Designing a minibinder against UPF0102 protein DDZ66_07935

This site poses a problem of mixed chemistry. Across helix, strand and loop, it presents greasy and aromatic side chains beside charges and polar backbone groups, and a binder must cover the former without stranding the latter. The target is UPF0102 protein DDZ66_07935, from Bacillota, possibly a single domain of it. All structures and outcomes here are computed rather than measured, and real binding may differ.

Target sequence: MNLGEQLAKEYLLGQGLQFVEANFRLRMGEIDLIMKDGETLVFVEVKYRTSERWGTSVEQVTGRKIQKIKRVAQGYLQGYFQDAPYVRFDVIGISPCGAGYRFNWVKGAFE

The 82-residue starting binder: DDDLEEALLQIEDGLIIYKRKLALLEASASPGATAEQKVSKRQRRFAVEFKNSLRDAIVAYAENGGDAEDVDRVYNELLGLQ

Predicted starting complex, target first:
């Protein structure tokens, strides 16, 4: 788990989500973080920047990346041991901010 | 044929997922496993059902004209897993 993913995990735990796993990989792609928000299974894409930026924009994921994430998530769901859960796809942007970090968490960034 | 390529990719990814399920089942059966690590009977049954779904997908791939070498590869991989 890289620094951005560890920061995202710690941030989301502090927001009340539960950790399921990190770096779920298939041949077709990967998912950075899998969390639970109550009964909702949350697939999280982490965007980490190495520098501070003024006027941080909404975190964006390309249409091709969206389709890849969805396909990997479907594979994960097929392996799920229980009934199909409600799912959500989130994006979290992380950038340095002074001595700490700024988080831009977009719930339900795509469907 | 794009459908066949997608079907093979899904089979290959299913094998990755099944290997993960087997690893979890093996950890739950290890001598050091705690009660919290034990896998339920339902989870074991679901793993068998997932294996069967993979076998069915491989058979369907073959029946729809999937490449014989690829069929042999993924089928032998599945048979090599518990």
């Amino acid at each position: 788990m890289n620094l951005g993913e560890q920061l995202a995990k710690e941030y989301l735990l502090g927001q009340g989500l539960q950790f399921v796993e990190a770096n779920f990989r298939l041949r077709m792609g990967e998912i950075d973080l899998i969390m639970k928000d109550g009964e909702t299974l949350v697939f999280v894409e982490v965007k980490y920047r190495t520098s501070e930026r003024w006027g941080t924009s909404v975190e964006q994921v390309t249409g091709r990346k969206i389709q890849k994430i969805k396909r990997v998530a479907q594979g994960y769901l097929q392996g799920y041991f229980q009934d199909a859960p409600y799912v959500r796809f989130d994006v979290i942007g992380i950038s340095p901010c002074g001595a700490g970090y700024r988080f831009n968490w977009v719930k339900g960034a795509f469907e | 044929d794009d459908d066949l390529e997608e079907a093979l990719l899904q089979i290959e990814d299913g094998l990755i997922i099944y290997k993960r399920k087997l690893a979890l089942l093996e950890a739950s059966a290890s001598p050091g496993a705690t009660a919290e690590q034990k896998v339920s009977k339902r989870q074991r049954r679901f793993a068998v059902e997932f294996k069967n779904s993979l076998r069915d997908a491989i058979v369907a791939y073959a029946e729809n004209g999937g490449d014989a070498e690829d069929v042999d590869r993924v089928y032998n991989e599945l048979l090599g897993l518990q």

Each round makes substitutions in the current lead and is compared with it. Substituted residues always belong to the binder.

Do K21→M and F46→R hurt binding? No, they are predicted to help greatly, and the variant becomes the current lead. The starting binder has no reliable placement on the target. Now M21, in the first helix, rests against target G79 and F81, while R46, in the second, grazes Y80 and F81. Uncharged methionine plausibly suits this patch better than lysine, though either substitution could be responsible.

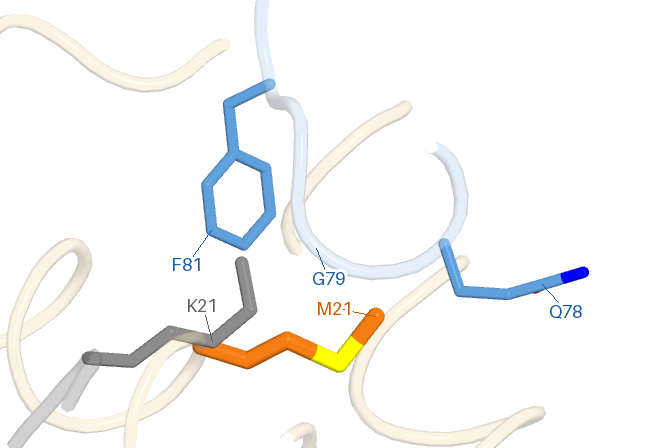
K21→M near target Q78, G79 and F81, with the old side chain gray, the new one orange and target residues blue. Each close-up shows one of several predicted models, with close polar atoms joined by dashes; some don't hold up in repeat predictions, and the text doesn't count them.

Is there any benefit from V39→I and Q43→F? Yes, a predicted benefit, and both are kept. In the second helix, I39 meets target F81 as valine did. F43 gives up glutamine's hydrogen bond to the F81 backbone but spreads across G79, Y80 and F81, so broader nonpolar contact may outweigh that bond. Binder S28 also reaches F81, while M21 and L24 leave it.

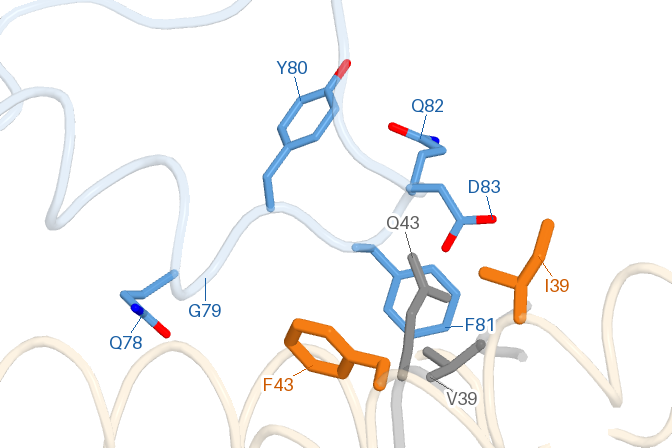
Q43→F and V39→I beside the target stretch from Q78 to D83.

Is the variant with E12→Q and F43→M an upgrade or a downgrade? A predicted downgrade, so it is dropped. In the first helix, Q12 still lies against target R27 but lacks the charge for glutamate's salt bridge. M43 keeps G79 and F81 but misses Y80. Either loss could matter.

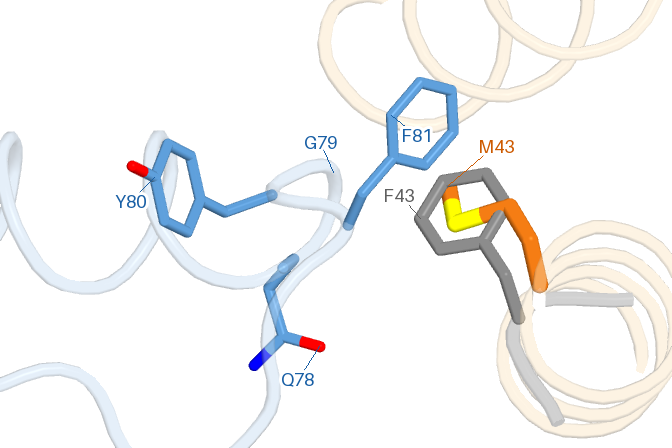
F43→M with target Q78, G79, Y80 and F81.

Should I16→A and F43→H be carried forward? No, in the model they badly undermine binding. I16 in the first helix sits against target L26, which the small alanine hardly reaches. H43 hydrogen-bonds to the F81 backbone but loses G79 and Y80. Other binder residues gather around F81, apparently without making up for the lost packing.

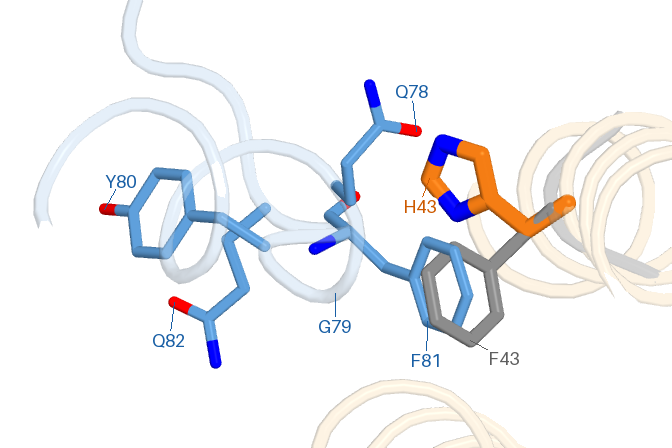
F43→H with target Q78 through Q82.

What is the predicted effect of E6→D and R42→D? Negative, and the current lead stays. Shortening E6 in the first helix breaks its salt bridge to target R71. Reversing the charge of R42 in the second breaks its salt bridge to target D83. Neither aspartate finds a lasting partner, and a new backbone hydrogen bond from binder S40 to F81 does not seem to compensate.

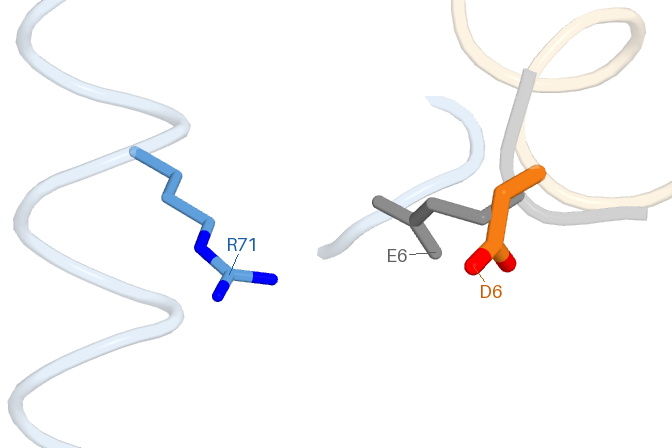
E6→D with target R71.

Do L9→I and E36→S hurt binding? No, the model says they help, and both join the current lead. I9 in the first helix touches target R27 and M28 just as leucine did, and loop position 36 has no lasting target contact in either form. Neighboring binder A35 now reaches F81, perhaps through a shift in the loop, but the contacts do not clearly explain the gain.

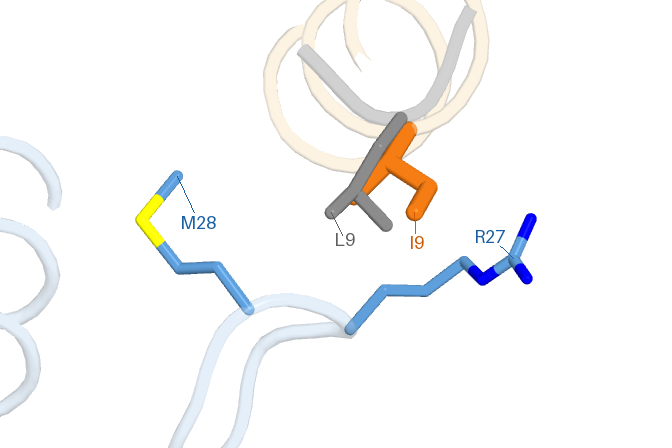
L9→I with target R27 and M28.

Any benefit from R20→H and R46→K? None; they are a large predicted liability and are discarded. H20 in the first helix still touches target F24 and Y76, but trades arginine's salt bridge with E21 for a hydrogen bond. R46 has by now settled into hydrogen bonds with the backbone of target Q78 and Y80, and lysine keeps only Q78. Arginine's broad, charged tip may matter at either position. Binder S28 and A35 also lose F81.

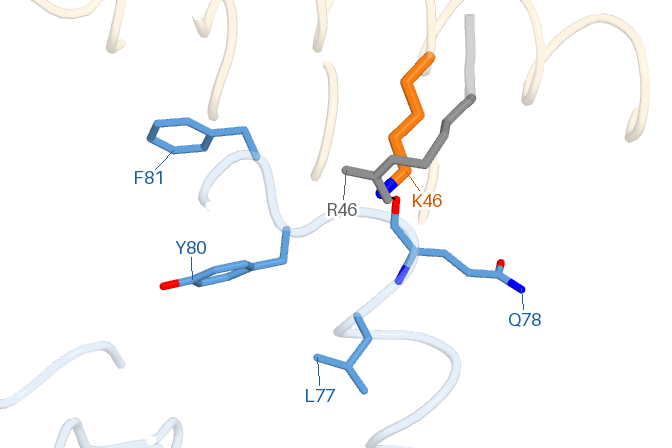
R46→K with target L77, Q78, Y80 and F81.

Are E12→R and F50→I an upgrade or a downgrade? A downgrade in the model, so neither is kept. R12 replaces the salt bridge to target R27 with a close, probably repulsive, approach of positive charges. I50 in the second helix meets target Q78 as phenylalanine did. The charge reversal is the likelier culprit, although it is not tested alone.

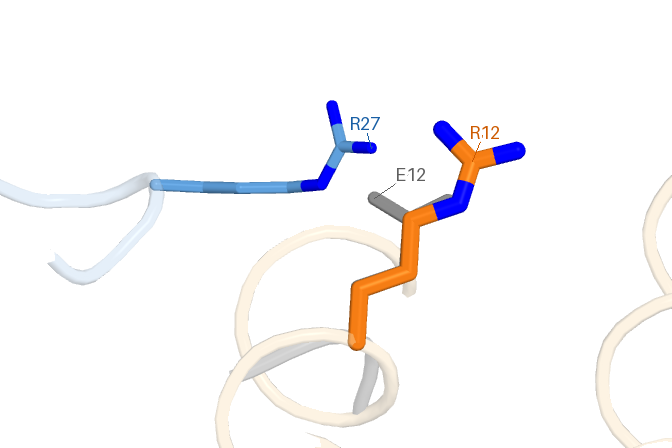
E12→R with target R27.

Should A23→K and S28→A be carried forward? They are optional, since predicted binding is about the same, and the current lead stays as it is. Both sit in the first helix. Position 23 makes no lasting target contact either way, and A28 touches target F81 as serine did, suggesting that the hydroxyl is dispensable.

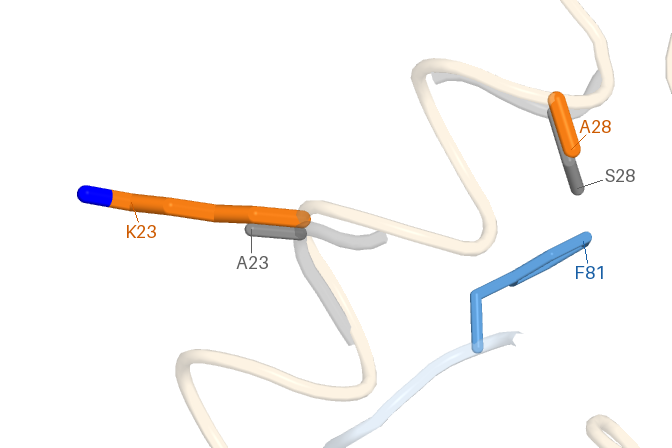
S28→A and A23→K with target F81.

What is the computed effect of S40→A and F50→L? Positive, and this variant becomes the current lead. In the second helix, position 40 still only brushes target F81, and L50 retains the contact with Q78. Binder M21 regains G79. Alanine favors helices more than serine does, and leucine may fit more comfortably, but the contacts leave the cause uncertain.

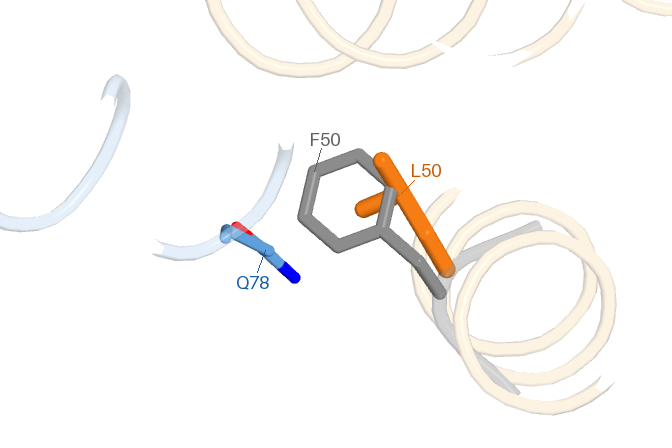
F50→L with target Q78.

Do R20→K and A35→V hurt binding? Yes, they are predicted to, and they are set aside. K20 preserves the salt bridge to target E21 and the contact with Y76, but loses F24. V35 in the loop touches F81 as alanine did. Charge alone may be insufficient at position 20, where arginine's flat tip can also lie against aromatic rings.

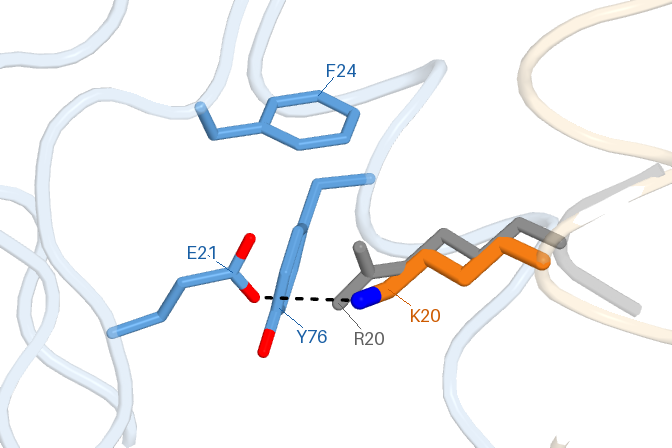
R20→K with target E21, F24 and Y76.

Is any benefit expected from E49→D and A68→E? No benefit and no harm, so the current lead stands. These positions, in the second and third helices, have no lasting target contact before or after, which probably explains the tolerance.

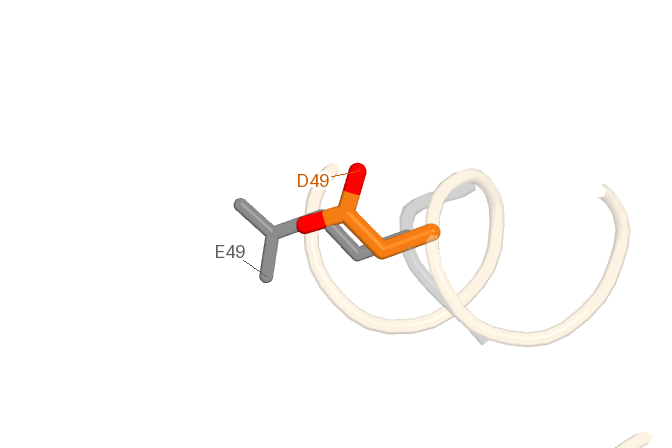
E49→D, with no target residue close enough to be drawn.

Is the variant pairing Q10→V with A68→E an upgrade or a downgrade? Neither; it is a predicted sideways move and is not adopted. Position 10 shares the first helix with several interface residues, yet neither glutamine nor valine engages the target steadily. E68 again finds no partner.

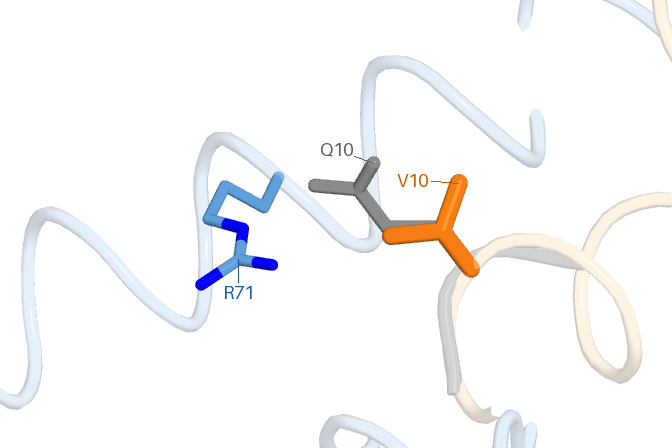
Q10→V with target R71.

Should E6→N and D13→E be carried forward? No, they are predicted to undermine binding severely. The model can no longer place the binder reliably. In the current lead, E6 only skims target R71, whereas D13 in the first helix nestles against L26, R27 and M28 and hydrogen-bonds to the backbone of R27 and M28. Glutamate's extra carbon may push the carboxylate out of position, though N6 could contribute.

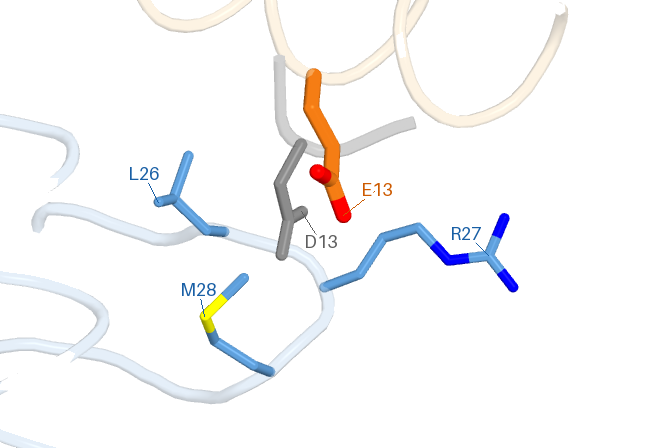
D13→E with target L26, R27 and M28.

What is the modelled effect of F43→Q and L50→F? Negative, so these returns to the starting residues are rejected. F50 still meets target Q78, but Q43 makes no lasting contact where phenylalanine covered G79, Y80 and F81. Binder M21, S28 and A35 lose their contacts too, suggesting that the ring helps organize its surroundings.

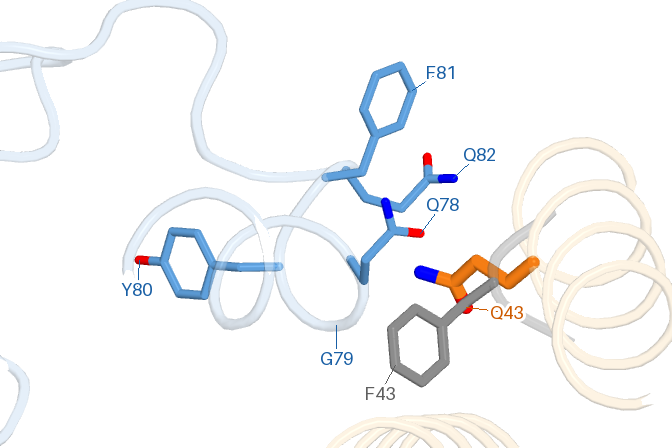
F43→Q with target Q78 through Q82.

Do A40→V and F43→D hurt binding? Yes, greatly, according to the model, and the current lead is unchanged. V40 loses alanine's faint touch on target F81. D43 retains only F81 and puts a charge beside an aromatic surface, which is probably costly. Binder S28, A35 and I39 lose F81 as M21, L25 and R42 engage it.

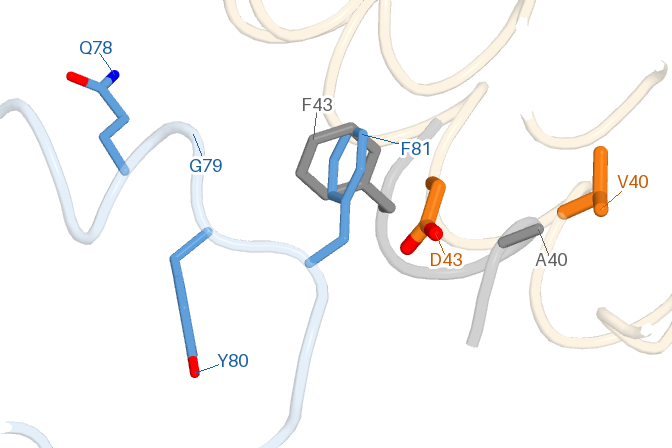
F43→D and A40→V with target Q78, G79, Y80 and F81.

The best design overall comes from the tenth round and carries L9→I, K21→M, E36→S, V39→I, S40→A, Q43→F, F46→R and F50→L. Its interface is confidently modelled, and its predicted binding is far better than the start's.

Final sequence: DDDLEEALIQIEDGLIIYKRMLALLEASASPGATASQKIAKRFRRRAVELKNSLRDAIVAYAENGGDAEDVDRVYNELLGLQ

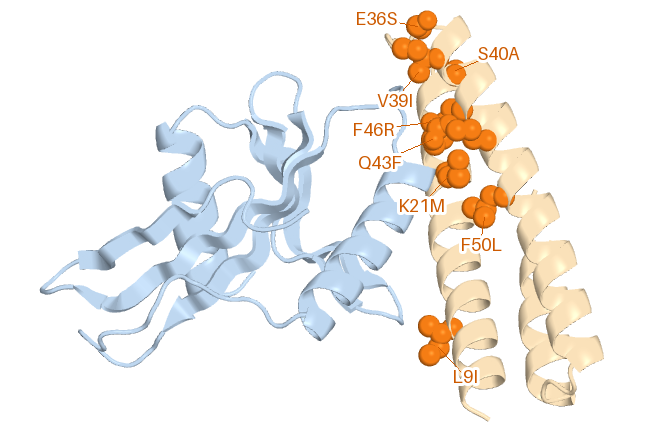
The final complex, with the target pale blue, the binder pale orange and side chains that differ from the start as orange spheres.

Because substitutions come in pairs, the lessons for single positions are inferences. Along the binder's first helix, the predictions favor a short acid at 13 for the backbone of target R27 and M28, glutamate at 12 for R27, and arginine at 20 for E21, F24 and Y76. Aliphatic side chains complete this face, with I9 on target R27 and M28, I16 on L26, I17 on L26, G75 and Q78, and M21 on G79.

At the target's other loop, they favor phenylalanine at binder position 43 across G79, Y80 and F81, with small residues at 28 and 35 and isoleucine at 39 around F81. Binder R42 pairs with target D83, R46 bonds to the Q78 and Y80 backbone, and L50 rests on Q78. Binder positions 10, 23, 49 and 68 appear tolerant. The predictions argue against lengthening D13, shrinking I16, removing or reversing the paired charges, swapping R20 or R46 for lysine, and replacing F43, especially with a polar or charged residue.